Interviewer: The target is a DUF4367 domain-containing protein from Veillonella: MDIIRVELEEKYIADAEPREECIAFSVYIKSGDFSGRGTFVYTVNEFRELISQLKLIYITLDGEVRIAYDDSDDYVHIICNSYGHIKVEAQLGGSWRDNWVKLLLNTDQTVLNDVIQQCNSILKK

The starting binder is a nanobody: EVQLQASGGGFVQPGGSLRLSCAASGADLSTADNGWFRQAPGKEREFVSAILIDIKIRHYYADSVKGRFTISRDNSKNTVYLQMNSLRAEDTATYYCAWVVEDESGRVTRYWGQGTQVTVSS

Modelled complex:
């Protein structure tokens, strides 16, 4: 069974200017026998924008969003086609570790709804 | 339960205007995202316009309707509107409103209204 989980790792205030509130979160993906976890850090405003982009895809049944973080080669790319089908492409595990995985999921709006719910939950914590 | 009632369709000549309305019951409009879609006979349903609610209200339009259509909402009437100006024959379609409601857990659900027919013909 294919799984995507978005989990809060930490909320903190950045040391560098501007001293913004930040959310460290992980994305875990399993597709068949392959799984991976990547960690990402967004400001609270960037995280809200991510949620807005996911919701835009959800209501328009079209579009794409990329979860990425400058300190890592990891990414999660969520793509919706005009029929509402969801493709998720991901690289997880970090660029300075020995092991990483590249994953592809072909799925549906259920995954997008789950990701939106999990992100909303993180923001409210 | 969320129920959506769309209205305001009809026959209009090219260059004319119509205003569609979509009233909701069973949901608080202030927390919902809203959208309009349309479907012409023999074609796939396509996106027309949306309002997303986050830290600020954002309005989105399909390229084919930008500058001619305006989405708006009235929270006191729990209603979203689509003002359609400079109508063209290719705007002929059944128009559907959609509402995306977020529950307390953060889960979103999409609700569809029944369609309203817009016919643009000389």
């Amino acid at each position: 069974m294919d799984i995507i989980r978005v989990e809060l790792e930490e909320k903190y205030i950045a040391d560098a200017e501007p001293r913004e509130e930040c959310i460290a979160f992980s994305v875990y993906i399993k597709s068949g026998d392959f799984s991976g976890r990547g960690t990402f850090v967004y400001t609270v405003n960037e995280f809200r924008e991510l949620i807005s982009q996911l919701k835009l895809i959800y209501i328009t049944l079209d579009g794409e969003v990329r979860i990425a973080y400058d300190d890592s080669d990891d990414y999660v790319h969520i793509i919706c086609n005009s029929y509402g089908h969801i493709k998720v492409e991901a690289q997880l595990g970090g660029s300075w570790r020995d092991n990483w995985v590249k994953l592809l999921l072909n799925t549906d709006q259920t995954v997008l709804n789950d990701v939106i719910q999990q992100c909303n939950s993180i923001l409210k914590k | 339960e969320v129920q959506l009632q769309a209205s305001g369709g009809g026959f209009v000549q090219p260059g004319g205007s119509l205003r569609l309305s979509c009233a909701a019951s069973g949901a608080d409009l202030s927390t919902a995202d809203n959208g309009w879609f349309r479907q012409a006979p023999g074609k796939e349903r396509e996106f027309v316009s949306a309002i997303l609610i986050d830290i600020k209200i954002r309005h989105y339009y399909a390229d084919s309707v930008k500058g001619r259509f305006t989405i708006s909402r009235d929270n006191s009437k729990n209603t979203v509107y689509l003002q359609m100006n400079s109508l063209r024959a290719e705007d002929t379609a059944t128009y559907y409103c959609a509402w995306v409601v977020e529950d307390e857990s953060g889960r979103v659900t999409r609700y569809w209204g029944q369609g309203t027919q817009v016919t643009v013909s000389s």

Where do they meet?

Designer: Mostly on the target's helices. Numbering each chain sequentially, binder CDR2 lies along target R48 to L56, the framework covers target I59 to L61, and CDR3 reaches target Y58 and Q109 to K124. All structures and outcomes here are computed, not measured, and may be mistaken.

Interviewer: Binder R107 touches target N113 and Q117 and pairs with D114. How would R107Y fare?

Designer: Likely better, and it becomes the working design. Tyrosine loses the salt bridge but rests against target Q117, suggesting a ring suits this surface.

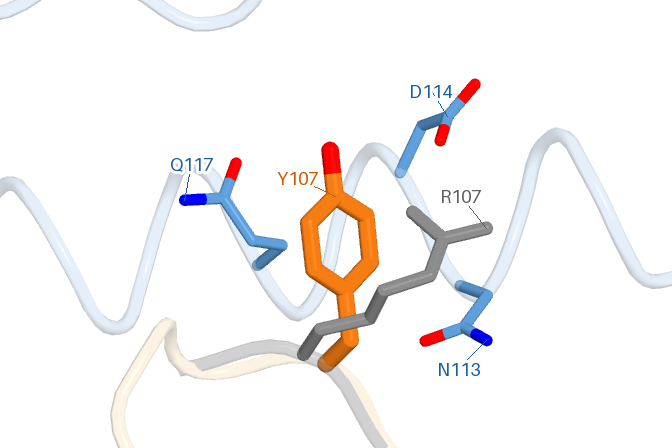
R107Y beside target N113, D114 and Q117, with the old side chain gray, the new orange and target residues blue. In every panel, a dashed line is a polar contact in that particular model; the description keeps to bonds found in a majority of the models.

Interviewer: Binder I55 touches target R48, and binder V108 touches target Y58 and I116. What do you anticipate from I55R+V108L?

Designer: A predicted improvement, so both stay. Arginine hydrogen-bonds to target N45 despite nearby R48, while leucine may fill the same hydrophobic patch more fully. Either could be responsible.

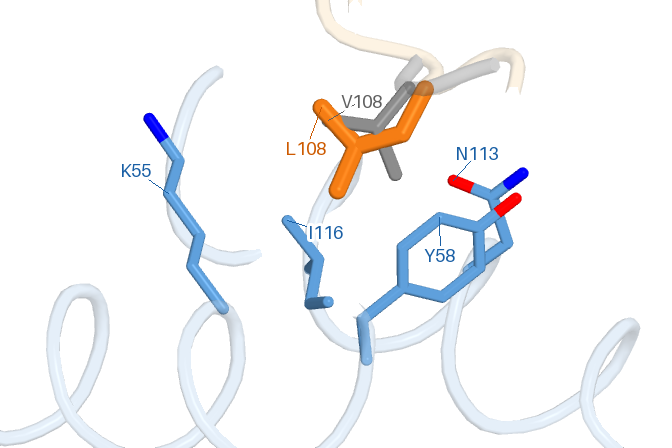
V108L among target K55, Y58, N113 and I116.

Interviewer: Binder G106 grazes target Q117 and N120, and L108 occupies that patch. Does binding go down with G106K+L108N?

Designer: Yes, predicted binding drops sharply. Lysine lies along target Q117, N120 and K124, but asparagine loses target I116. Reduced hydrophobic packing may contribute.

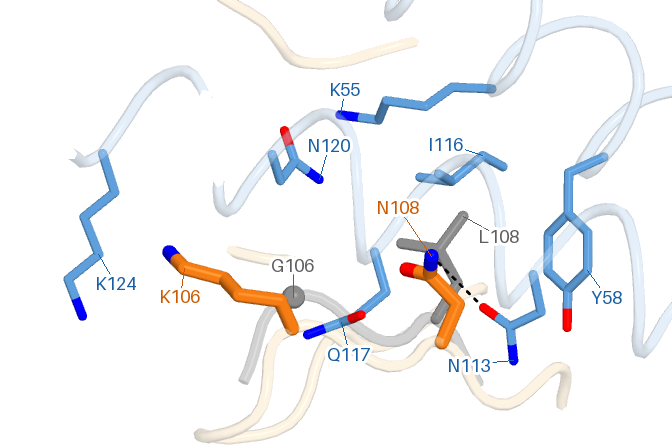
G106K+L108N near target Y58, N113, I116, Q117, N120 and K124.

Interviewer: Binder Y107 leans on target Q117. How would Y107D compare with the working design?

Designer: Likely far worse. Aspartate hardly reaches target N113 or Q117, so it probably sacrifices packing while placing negative charge near target D114.

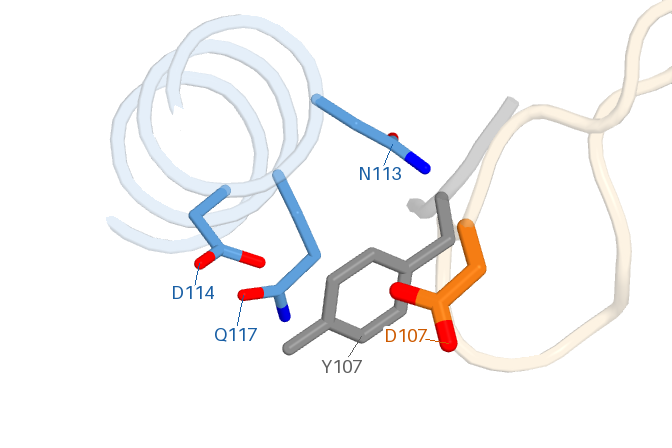
Y107D beside target N113, D114 and Q117.

Interviewer: Binder R110 contacts target Y58 and L61, hydrogen-bonding to Y58's backbone and to Q109. What would you expect of R110N?

Designer: A large predicted decline. Asparagine still bonds to target Y58 but loses L61 and Q109, presumably for lack of reach.

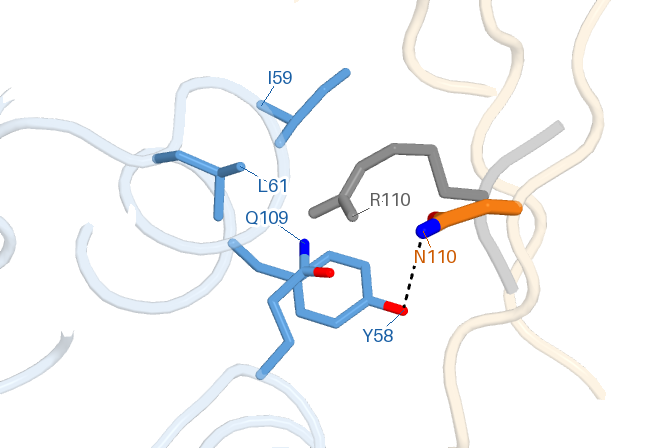
R110N among target Y58, I59, L61 and Q109.

Interviewer: Binder D54 hydrogen-bonds to target S52 near E49, and binder E102 pairs with target K55 and K124. Does D54L+E102L weaken binding?

Designer: Yes, in the prediction. Binder L54 contacts target S52 and K55, while binder L102 only brushes target N120. The added packing apparently cannot repay the lost polar bonds.

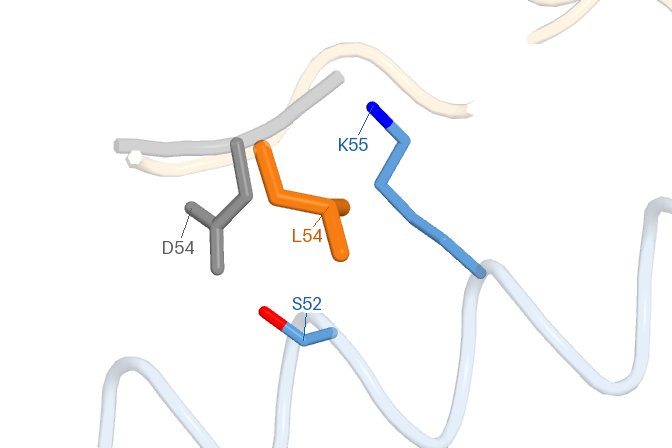
D54L beside target S52 and K55.

Interviewer: Binder R55 bonds to target N45, and binder L108 sits against target Y58 and I116. How would a variant carrying R55K+L108T do?

Designer: Likely much worse. Those contacts disappear, although threonine hydrogen-bonds to target N113. Both losses could matter.

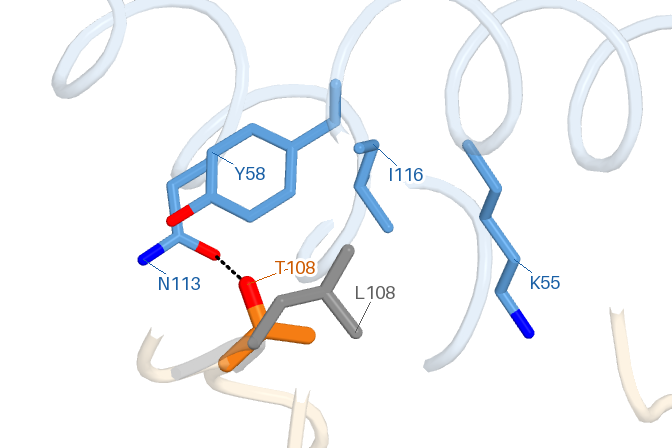
L108T among target K55, Y58, N113 and I116.

Interviewer: Binder G35 skims target I59, and binder Y107 meets target Q117. What is your forecast for G35Y+Y107P?

Designer: A steep predicted decline. There is no reliable bound structure, so contacts cannot explain it. Tyrosine might crowd the interface, or proline might distort CDR3.

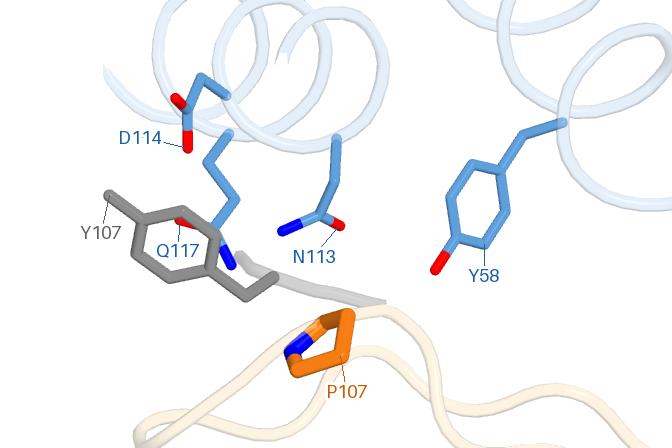
Y107P near target Y58, N113, D114 and Q117.

Interviewer: Y107T+L108W replaces the binder's ring on target Q117 and its leucine on target Y58 and I116. Does binding fall?

Designer: Yes, it is expected to fall steeply. Tryptophan adds target L54 and K55, but threonine scarcely reaches Q117, and binder E102 loses its bridge to target K55. The missing tyrosine or the extra bulk could be responsible.

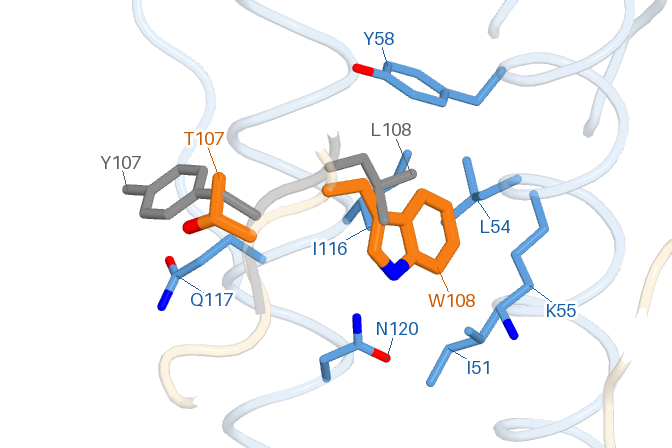
Y107T+L108W near target L54, K55, Y58, I116 and Q117.

Interviewer: Binder D33 now only grazes target K55 and I59, and binder D103 has no lasting contact. How would D33N+D103E fare?

Designer: Likely better, and both join the working design. Asparagine settles against target I59, binder E102 regains a hydrogen bond to target N120, and binder E103 stays free. A neutral residue may suit the isoleucine better, though neither replacement is tested alone.

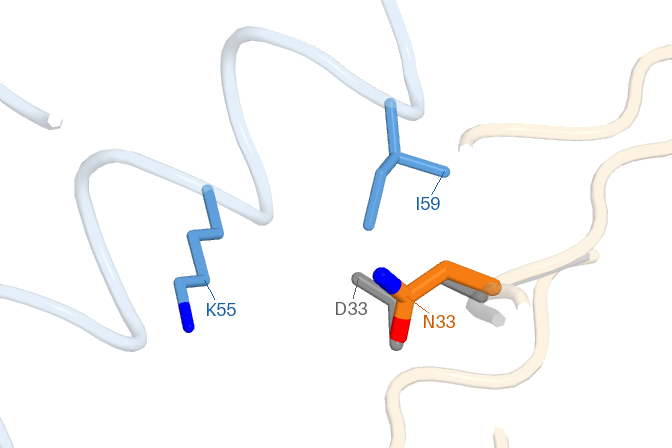
D33N beside target K55 and I59.

Interviewer: Binder N34 brushes target I59, and binder S105's backbone bonds to target Q117. What do you anticipate from N34L+S105T?

Designer: A decline in modelled binding. Threonine keeps that bond, leucine makes no stable contact, and binder E44 loses a hydrogen bond to target Y83. The local contacts offer little explanation.

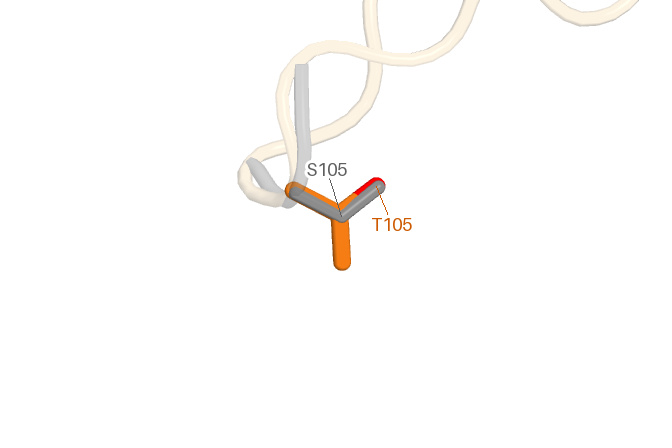
S105T, with no target residue close enough to draw.

Interviewer: Binder Y107 now contacts target N113, D114 and Q117, while binder L108 still covers target Y58 and I116. Does Y107R+L108F reduce binding?

Designer: Yes, predicted binding drops greatly. Arginine restores the bridge to target D114 and phenylalanine adds target K55, so lost contacts do not explain it. The earlier preference for tyrosine may apply, and phenylalanine may be too bulky.

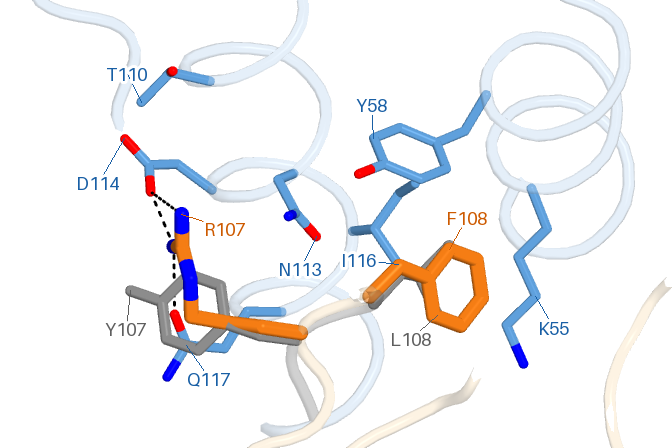
Y107R+L108F near target K55, Y58, N113, D114, I116 and Q117.

Interviewer: Binder R110 holds target Y58, L61 and Q109. How would R110F compare?

Designer: Likely worse. The ring lies against target Y58 and I59 but cannot supply arginine's hydrogen bonds. Together with R110N, this suggests that both length and hydrogen bonding matter.

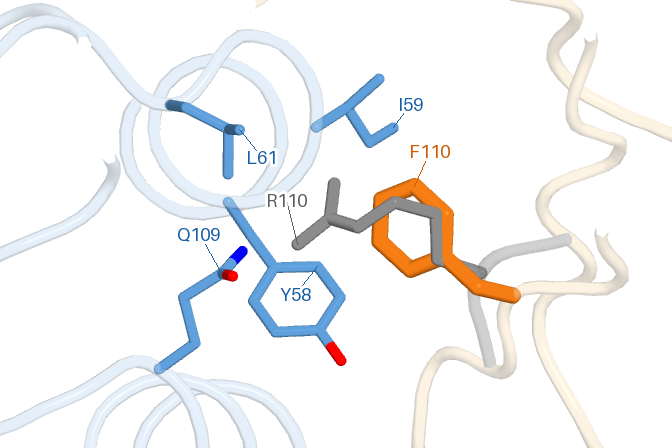
R110F among target Y58, I59, L61 and Q109.

Interviewer: Binder R58 pairs with target E49, and binder G106's backbone bonds to target N120. What would you expect of R58H+G106Y?

Designer: A predicted decline. Tyrosine spreads over target Q117, N120, S121 and K124, but the backbone bond goes and histidine loses the salt bridge. Those losses may outweigh the new packing.

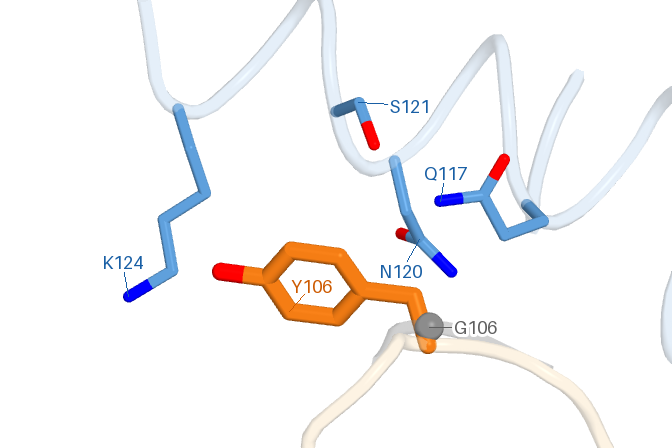
G106Y beside target Q117, N120, S121 and K124.

Interviewer: Binder E104's backbone bonds to target K124. Does binding go down with E104P?

Designer: No, predicted binding holds about steady, and the working design keeps E104. Proline only skims target K124, suggesting that bond contributes little.

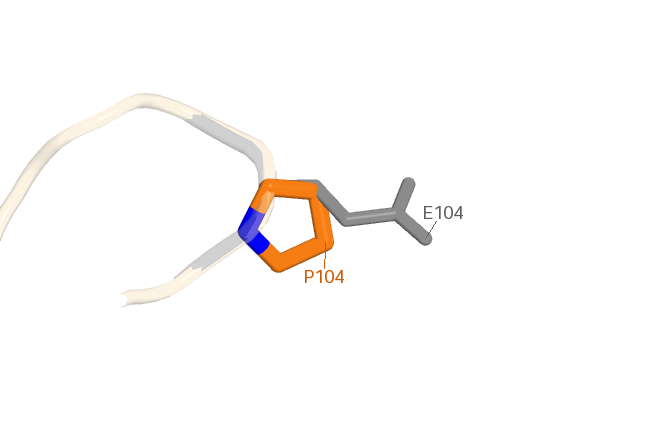
E104P, with no target residue near enough to show.

Interviewer: Binder V100 touches target Y58 and I59, and binder E102 bonds to target K55 and N120. How would V100M+E102D fare?

Designer: Likely far worse. Methionine retains only target I59, aspartate retains only target K55, and the framework loses interactions with target T60, S82 and Y83. The altered lengths may shift how the binder sits.

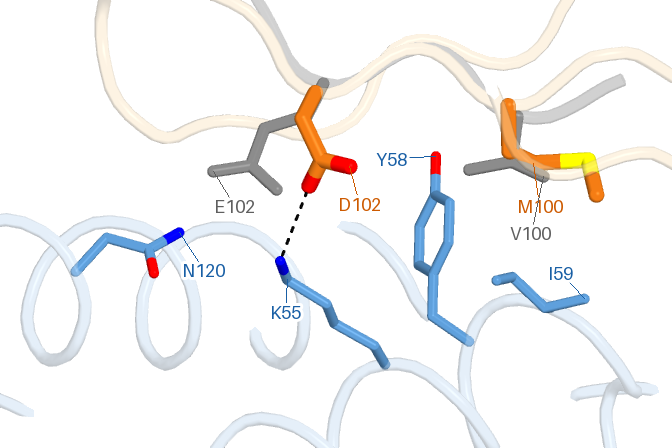
V100M+E102D among target K55, Y58, I59 and N120.

Interviewer: Which design comes out best overall?

Designer: D33N+I55R+D103E+R107Y+V108L, predicted to be far better than the start, with a confidently modelled interface: EVQLQASGGGFVQPGGSLRLSCAASGADLSTANNGWFRQAPGKEREFVSAILIDRKIRHYYADSVKGRFTISRDNSKNTVYLQMNSLRAEDTATYYCAWVVEEESGYLTRYWGQGTQVTVSS

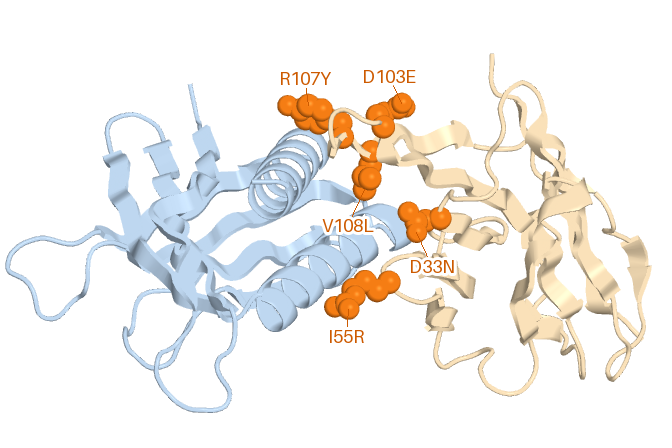
The final complex, with the target pale blue, the binder pale orange and changed side chains as orange spheres.

Interviewer: What does this target want from a binder?

Designer: The predictions favor moderately sized hydrophobic residues around target Y58, I59 and I116, supplied by binder V100 and L108, with framework F37 and F47 on target T60. Single replacements give the clearest support to a tyrosine at binder 107, against target Q117, and a long hydrogen-bond donor, arginine, at 110.

Paired replacements more tentatively favor a neutral N33 and polar partners around that core: binder D54 for target S52, binder R55 for target N45, binder R58 for target E49, and binder E102 for target K55 and N120.

In the binder, the predictions argue against short side chains at 107, polar or aromatic ones at 108, and trading those polar bonds for extra packing.